# Reading the interface between a minibinder and RecX

The target, regulatory protein RecX: MGLDARDLALKYLSKRDRTALEVKKYLELKGISNLEIKDCLDYLSECGVINDVGYCDKYILYGMEKGRGPLRLERELLEKGISPETIKLALEKHFGDGGEKKAALAYVNKFLQQTGQDLRADTAYFDRREQGKLSEEDAVPPLSEKEIARIGRRLAYQGYHSNVIYELLERLRR

The starting binder, 66 residues long: MPSKFDPFIREKQKLIAKLYKIHQAKKIIKKAKENGVDVKEVLKELKKLENEYKAFLKKYRRLARR

This is the structural model for those sequences.
């Protein structure tokens, strides 16, 4: 009577959070029948130990901490088997209403600080500039076109939308 | 996704451990009944585990919902 579907799934889940698709694929690899897999996934969902919506929210928050934008996170979540509808709702929750612009700015600030170009990454400076409150004491030299291009490529790599990137780069030029 | 980013991963792991113990107890009871073995003591332990699980699940859901 070897390990049953629930034994296998619970051990698999004890290591880290998994999506329903990840558990399904794992059980398929272990030779569990489709009927048993369905019953097991229903059981795990009812018990609260798999939750694709919750997984999606946590994954996005983690990715935002690492500077990832919505296009990259969407691709990664699709590979995890999260439904497009769940991903769409979660991305709007975290990046909507100017959230993507805010995340892109935070990534640029971290990136410039890590490379020693931190005067232009001063969040207080950028907030005052966006509010039209700069003084003579706030004068800093503009970023070069080479630096602007570098930032744009880093934002594109992280998966920010082109319109958000271009808008941010235009603001950095001013 | 690294487990450290989930703020309630420790609580989830405890919930999973409780479910695993419950599942093992149910399998023991099934085999014992098939073999005509008295299951009274194991049924008492299963009831205790299920009560502990239900209490812990309520706590976990409040933390995750917050």
């Amino acid at each position: 009577m070897g390990l049953d579907a629930r034994d296998l799934a619970l051990k698999y889940l004890s290591k880290r959070d998994r999506t329903a698709l990840e558990v399904k694929k794992y059980l398929e690899l272990k030779g569990i029948s489709n009927l048993e897999i369905k019953d097991c996934l229903d059981y795990l969902s009812e018990c609260g130990v798999i939750n694709d919506v919750g997984y999606c929210d946590k994954y996005i928050l983690y990715g935002m901490e690492k500077g990832r934008g919505p296009l990259r996170l969407e691709r990664e979540l699709l590979e995890k088997g999260i439904s497009p509808e769940t991903i769409k709702l979660a991305l709007e929750k975290h990046f909507g209403d100017g959230g993507e612009k805010k995340a892109a700015l935070a990534y640029v600030n971290k990136f410039l600080q890590q490379t020693g170009q931190d005067l232009r990454a001063d969040t207080a400076y950028f907030d005052r500039r966006e509010q039209g409150k700069l003084s003579e004491e706030d004068a800093v030299p503009p970023l070069s076109e080479k630096e602007i291009a570098r930032i744009g490529r880093r934002l594109a790599y992280q998966g920010y939308h082109s319109n958000v990137i271009y808008e941010l780069l235009e603001r950095l030029r001013r | 996704m690294p487990s450290k980013f989930d703020p309630f991963i420790r609580e989830k792991q405890k919930l999973i451990a409780k479910l695993y113990k419950i599942h093992q107890a149910k399998k023991i009871i099934k085999k014992a009944k098939e073999n005509g073995v008295d299951v009274k003591e194991v049924l008492k332990e299963l009831k205790k585990l299920e009560n502990e699980y239900k209490a812990f699940l309520k706590k976990y859901r409040r933390l995750a919902r917050r």

The site combines a nonpolar patch (target Leu10, Leu13, Cys47 and Val49) with an acidic edge (target Asp4 and Asp7) and a nearby surface around target Lys58 and Tyr62. The binder lays helix 1 across the patch, with helix 2 alongside, while its N-terminal loop reaches target Tyr62.

All structures and binding outcomes here are computed, and no measured affinity backs them. Each candidate carries swaps in the binder and is compared with the current lead, initially the starting design.

## The N-terminal loop and its neighbors

What happens with p.Phe8Gln + p.Ile9Asn, where the loop enters helix 1?

Result: The candidate comes out behind in the prediction. Binder position 8 makes no lasting target contact either way, and Asn9 gives up the faint touch of Ile9 on target Asp17. So small a change in contacts leaves the loss largely unexplained.

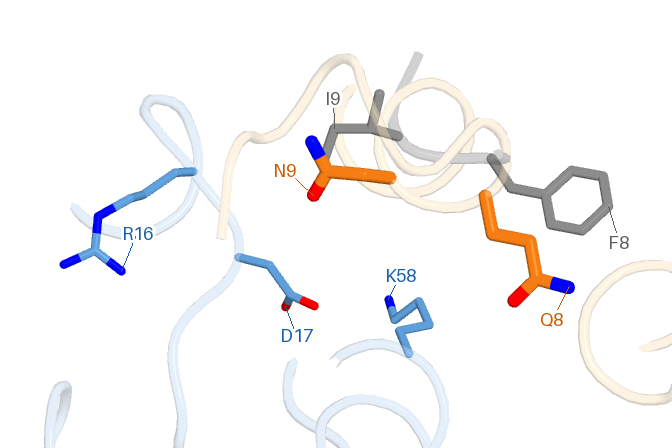
Close-up of p.Phe8Gln + p.Ile9Asn with target Arg16, Asp17 and Lys58, showing old side chains in gray, new ones in orange and target residues in blue. Only one of the repeated predictions is pictured each time, with dashes for its possible hydrogen bonds; the text counts only contacts that most of the models share.

How does p.Phe5Ser + p.Leu57Asn, in the loop and helix 2, compare?

Result: The modelled interaction gets weaker. Binder Phe5 rests against target Lys58, Leu61, Tyr62 and Glu65, whereas the small, polar Ser5 holds none of them. Binder position 57 grazes target Cys47 before and after. Losing the ring is the likelier cause, although the pair cannot be separated here.

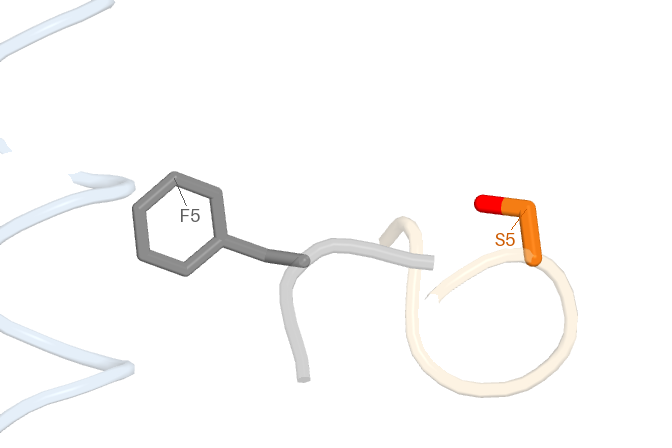
Close-up of p.Phe5Ser, with the old binder laid onto the new pose and no target residue near enough to draw.

## The central patch and its borders

What does p.Phe8Gln + p.Ile16Val do, in the loop and helix 1?

Result: It is computed to be favorable and becomes the current lead. Binder Val16, one carbon smaller than Ile16, meets the same target residues: Leu10, Leu13, Ser14 and Val49. Gln8 stays clear of the target, while binder Leu19 newly reaches target Tyr43. The helix may sit more snugly, but this candidate alone cannot credit either swap.

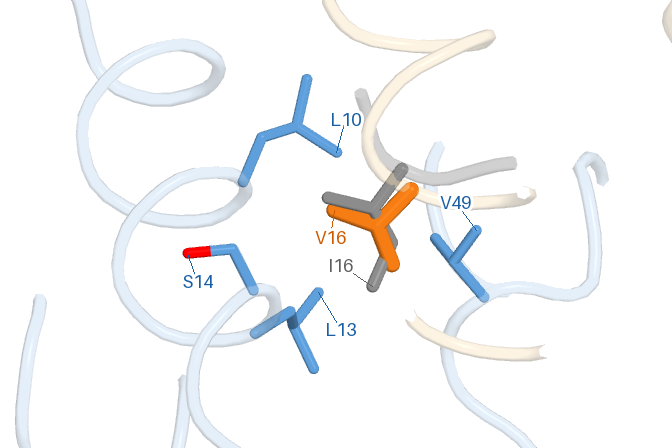
Close-up of p.Ile16Val with target Leu10, Leu13, Ser14 and Val49.

And p.Leu57Ile + p.Arg61Leu, both in helix 2?

Result: This candidate falls far behind in the prediction. Binder Leu57 and Arg61 only brush target Gly48, and their replacements lose that touch, though Ile57 still grazes target Cys47. Binder Tyr53 also loses its packing and hydrogen bond with target Cys47, and binder Leu19 leaves target Tyr43. The cost may therefore come through displaced neighbors.

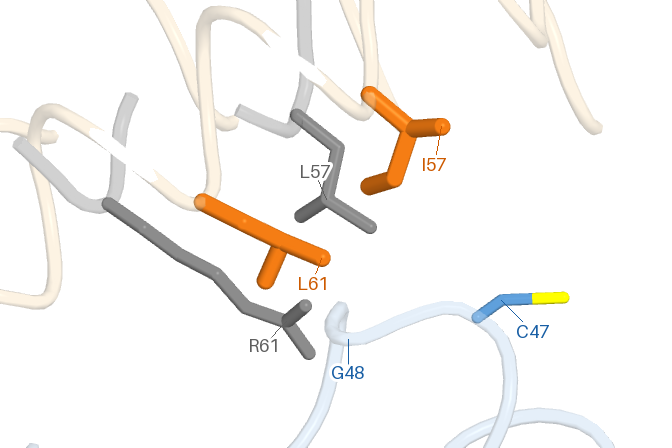
Close-up of p.Leu57Ile + p.Arg61Leu with target Cys47 and Gly48.

Where does p.Gln13Lys, in helix 1, leave the design?

Result: The modelled interaction gets stronger, and Lys13 joins Gln8 and Val16 in the current lead. Binder Gln13 hydrogen-bonds to the backbone of target Ser14; Lys13 instead lies against target Lys15. Two lysines can plausibly pack their carbon chains while holding their charges apart. Binder Phe5 also gains contact with target Lys66.

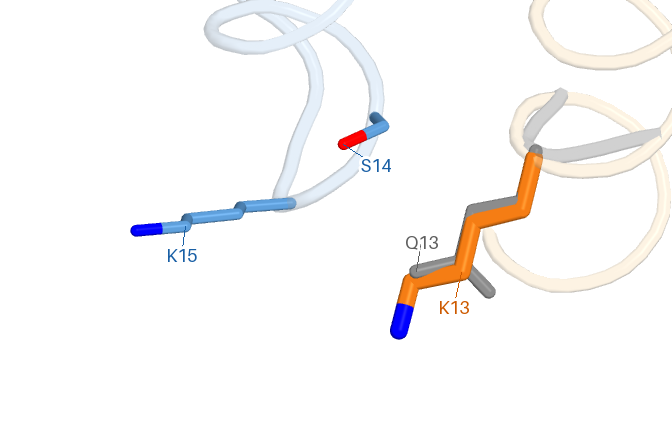
Close-up of p.Gln13Lys with target Ser14 and Lys15.

What follows from p.Val16Ile, which restores the starting residue?

Result: It is computed to be strongly unfavorable. Binder Ile16 touches the same target residues as Val16, yet binder Leu19 loses target Tyr43 and binder Phe5 loses target Lys66. This single swap isolates the preference for valine and suggests that the extra carbon keeps the helix from settling.

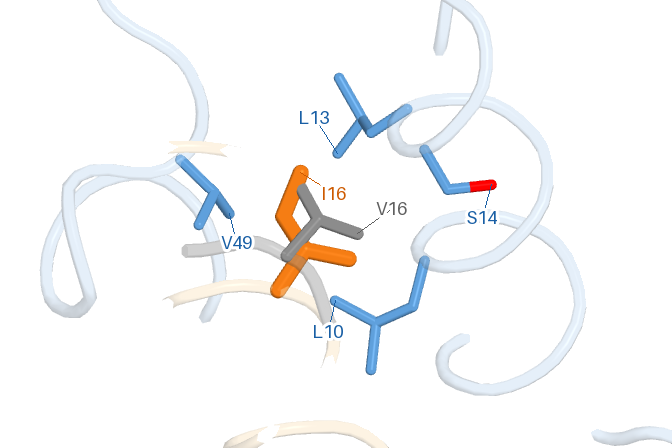
Close-up of p.Val16Ile with target Leu10, Leu13, Ser14 and Val49.

## Along helix 1

How does p.His23Phe fare?

Result: The candidate is inferior by the score. Binder His23 hydrogen-bonds to target Asp4 and leans on target Arg6. Phe23 keeps that arginine and adds target Leu10, Tyr43 and Leu44, but cannot make the hydrogen bond, and binder Leu19 loses target Tyr43. Wider nonpolar contact apparently does not repay these losses.

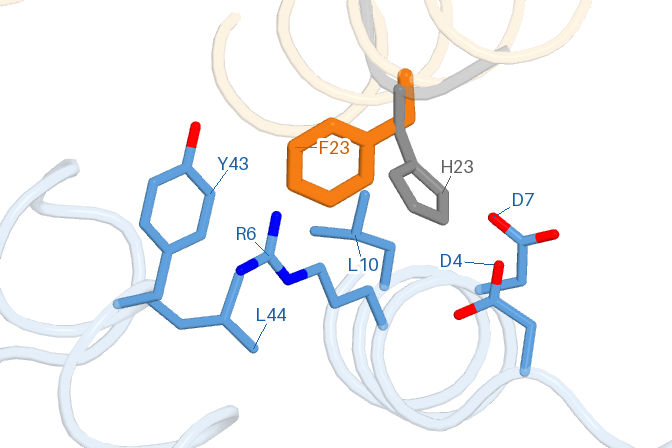
Close-up of p.His23Phe with target Asp4, Arg6, Asp7, Leu10, Tyr43 and Leu44.

What about p.Lys13His?

Result: The swap is expected to hurt binding. Binder His13 merely skims target Ser14 and Lys15, and binder Ile9 loses its contact with target Arg16. Since lysine outranks both glutamine and histidine here, its longer, flexible chain probably suits the gap to target Lys15.

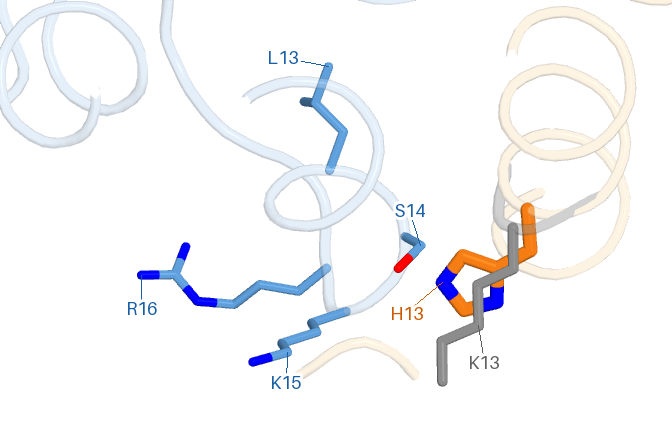
Close-up of p.Lys13His with target Leu13, Ser14, Lys15 and Arg16.

What is the effect of p.Lys12Arg?

Result: The modelled interaction weakens. Both binder side chains form a salt bridge with target Asp17. Lys12, however, also packs against target Val49 and hydrogen-bonds to its backbone, while Arg12 bonds to the backbone of target Leu13 instead. Charge alone seems insufficient, as arginine's broad tip takes different partners.

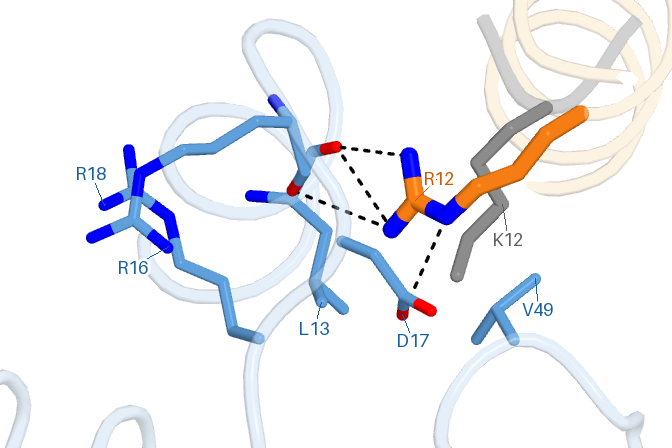
Close-up of p.Lys12Arg with target Leu13, Asp17 and Val49.

Where does p.Leu15Val + p.Leu19Lys land?

Result: It lands far behind in the prediction, and the complex cannot be modelled reliably. In the current lead, both binder leucines cover target Val49, and Leu19 also meets target Leu10, Tyr43 and Cys47. Shortening one and charging the other plausibly spoils this nonpolar seam, though their separate shares are unknown.

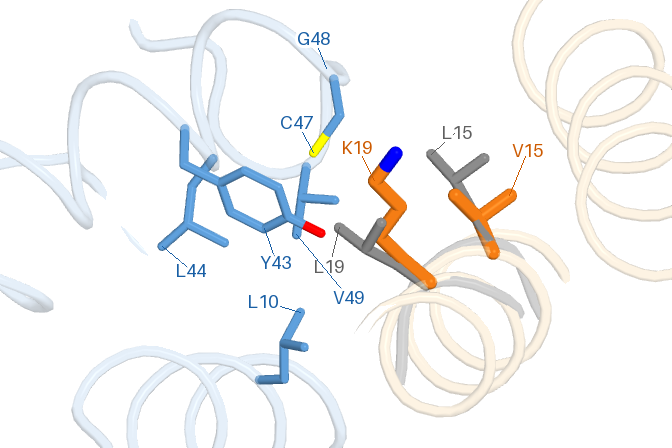
Close-up of p.Leu15Val + p.Leu19Lys with target Leu10, Tyr43, Cys47 and Val49.

## Around target Cys47 and Asp7

What does p.Tyr53Gly do in helix 2?

Result: The modelled interaction gets much weaker. Binder Tyr53 presses against target Cys47 and hydrogen-bonds to its backbone; glycine has no side chain for either job. Binder Leu19 loses target Tyr43 as well. Glycine may also loosen the helix itself.

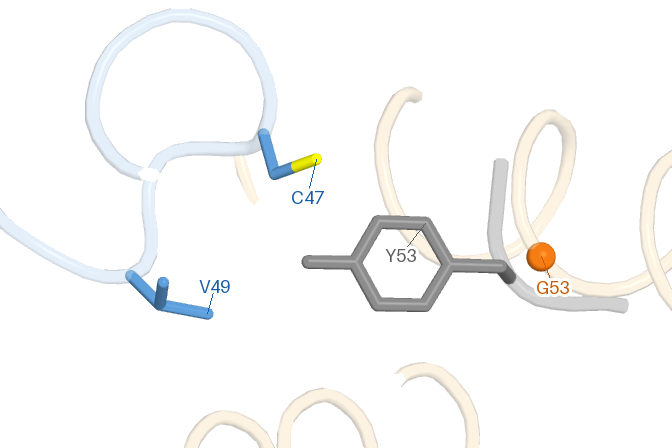
Close-up of p.Tyr53Gly with target Cys47 and Val49.

How does p.Tyr20Gln, in helix 1, compare?

Result: It comes out about level in the prediction, so the current lead keeps Tyr20. That binder ring touches target Asp7, Leu10 and Lys11, while Gln20 retains only Leu10. Target Asp7 gains contact with binder His23 but loses its salt bridge with binder Lys27. The ring appears dispensable despite its broad contact.

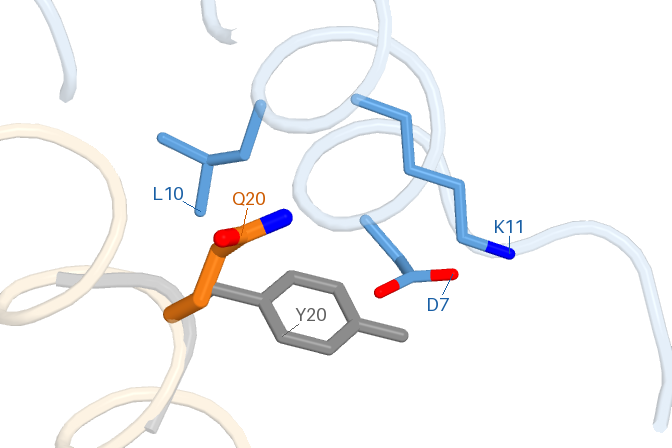
Close-up of p.Tyr20Gln with target Asp7, Leu10 and Lys11.

And p.Lys27Asn, farther along the same helix?

Result: It is expected to hurt binding badly. Binder Asn27 trades the salt bridge with target Asp7 for hydrogen bonds to target Asp4 and Asp7, and binder Phe5, Ile9 and Leu19 each lose a contact. A positive charge probably suits this acidic edge. Still, the previous candidate loses the same bridge at no clear cost, so that bond alone cannot explain the drop.

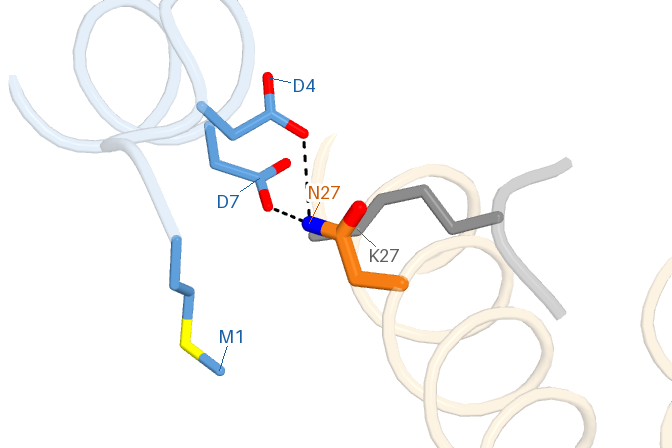
Close-up of p.Lys27Asn with target Met1, Asp4 and Asp7.

## The loop and the two helices

What happens with p.Phe5Val in the loop?

Result: The candidate is inferior by the score. In the current lead, binder Phe5 sits against target Tyr62 and Lys66, but Val5 finds no stable partner. Binder Met1 also leaves target Tyr62, and binder Asp6 stops packing against target Lys58. Valine is nonpolar but probably too short to hold the loop in place.

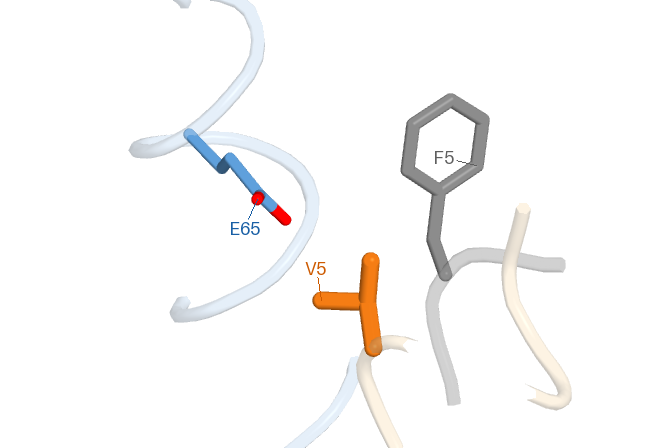
Close-up of p.Phe5Val with target Glu65, the old binder laid onto the new pose.

How does p.Phe5Leu + p.Lys27Ser fare?

Result: It is computed to be highly unfavorable, with no trustworthy pose. The swaps remove the binder's ring beside target Tyr62 and its charge beside target Asp7. Disturbing both ends of the interface may be too much, but neither swap can be blamed alone.

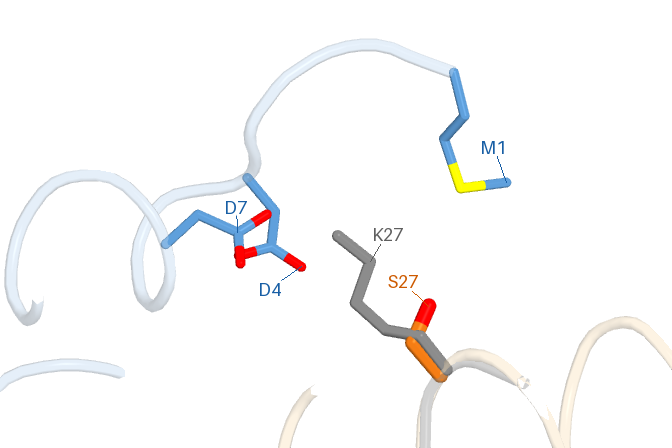
Close-up of p.Lys27Ser with target Met1, Asp4 and Asp7, the variant laid onto the earlier design's pose.

What comes of p.Pro7Asp + p.Val16Thr, in the loop and helix 1?

Result: The predicted interaction is far weaker. Binder Thr16 keeps target Leu13 but loses target Leu10, Ser14 and Val49. Threonine resembles valine in shape, so its hydroxyl may be ill suited to this patch. Replacing binder Pro7 could contribute too: its light touch on target Lys58 disappears, and binder Met1 loses target Lys58, Tyr59 and Tyr62.

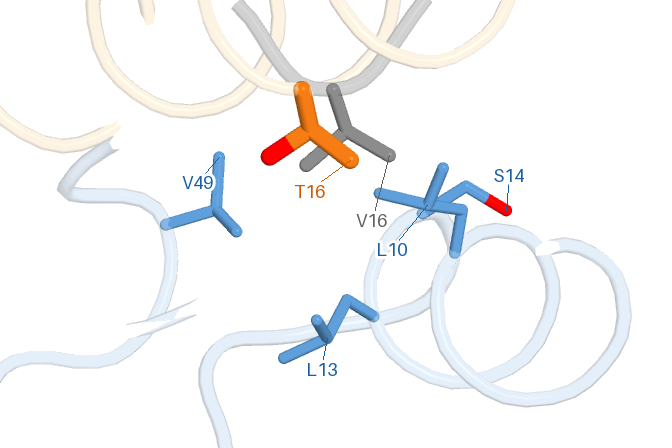
Close-up of p.Val16Thr with target Leu10, Leu13, Ser14 and Val49.

What about p.Phe5Lys in the loop?

Result: This candidate comes out behind in the prediction. Binder Lys5 keeps neither of the ring's contacts with target Tyr62 and Lys66, and binder Met1 slips off target Lys58 and Tyr59. Taken with valine, this suggests that neither length nor nonpolar character alone replaces a flat aromatic face.

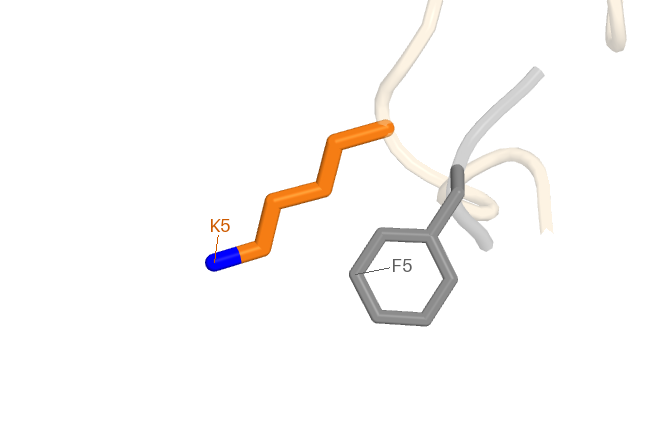
Close-up of p.Phe5Lys, with the old binder laid onto the new pose and no target residue near enough to draw.

What does p.Tyr53Phe do in helix 2?

Result: The candidate is far inferior by the score. Binder Phe53 still packs against target Cys47, but without a hydroxyl it cannot bond to that residue's backbone. Binder Phe5 also loses target Lys66. Glycine and phenylalanine both lack this hydrogen bond, which points to it as tyrosine's key contribution.

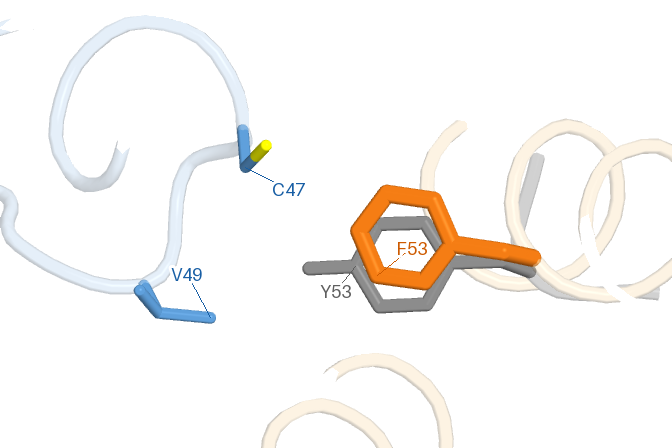
Close-up of p.Tyr53Phe with target Cys47 and Val49.

## What RecX asks of a binder

The best design overall carries p.Phe8Gln + p.Gln13Lys + p.Ile16Val. It comes out far ahead of the start in the prediction, with a confidently modelled interface.

Its sequence: MPSKFDPQIREKKKLVAKLYKIHQAKKIIKKAKENGVDVKEVLKELKKLENEYKAFLKKYRRLARR

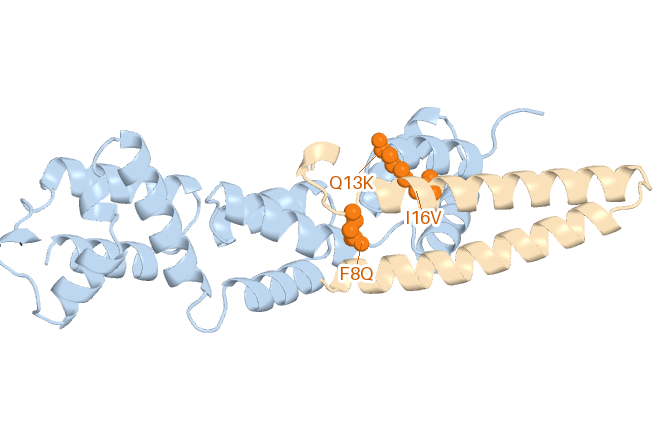
The whole final complex, with the target in pale blue, the binder in pale orange and side chains that differ from the start as orange spheres.

The predictions favor a closely fitted nonpolar center: binder Val16 against target Leu10, Leu13 and Val49, flanked by binder Leu15 and Leu19, which are tested only together. Around it they favor specific hydrogen bonds, from binder Tyr53 to the backbone of target Cys47 and from binder His23 to target Asp4.

They also favor lysine at binder position 12, linking target Asp17 and Val49; at 13, along target Lys15; and at 27, facing the acidic edge. The binder's loop does best with Phe5 against target Tyr62. Binder position 20 accepts glutamine, and the separate value of Gln8 remains unknown.

The predictions argue against extra bulk at binder position 16 and probably against polar groups in the central patch. They also discourage giving up the ring at 5, the charge at 27 or the hydrogen bonds at 23 and 53, even when the replacement touches more of the target.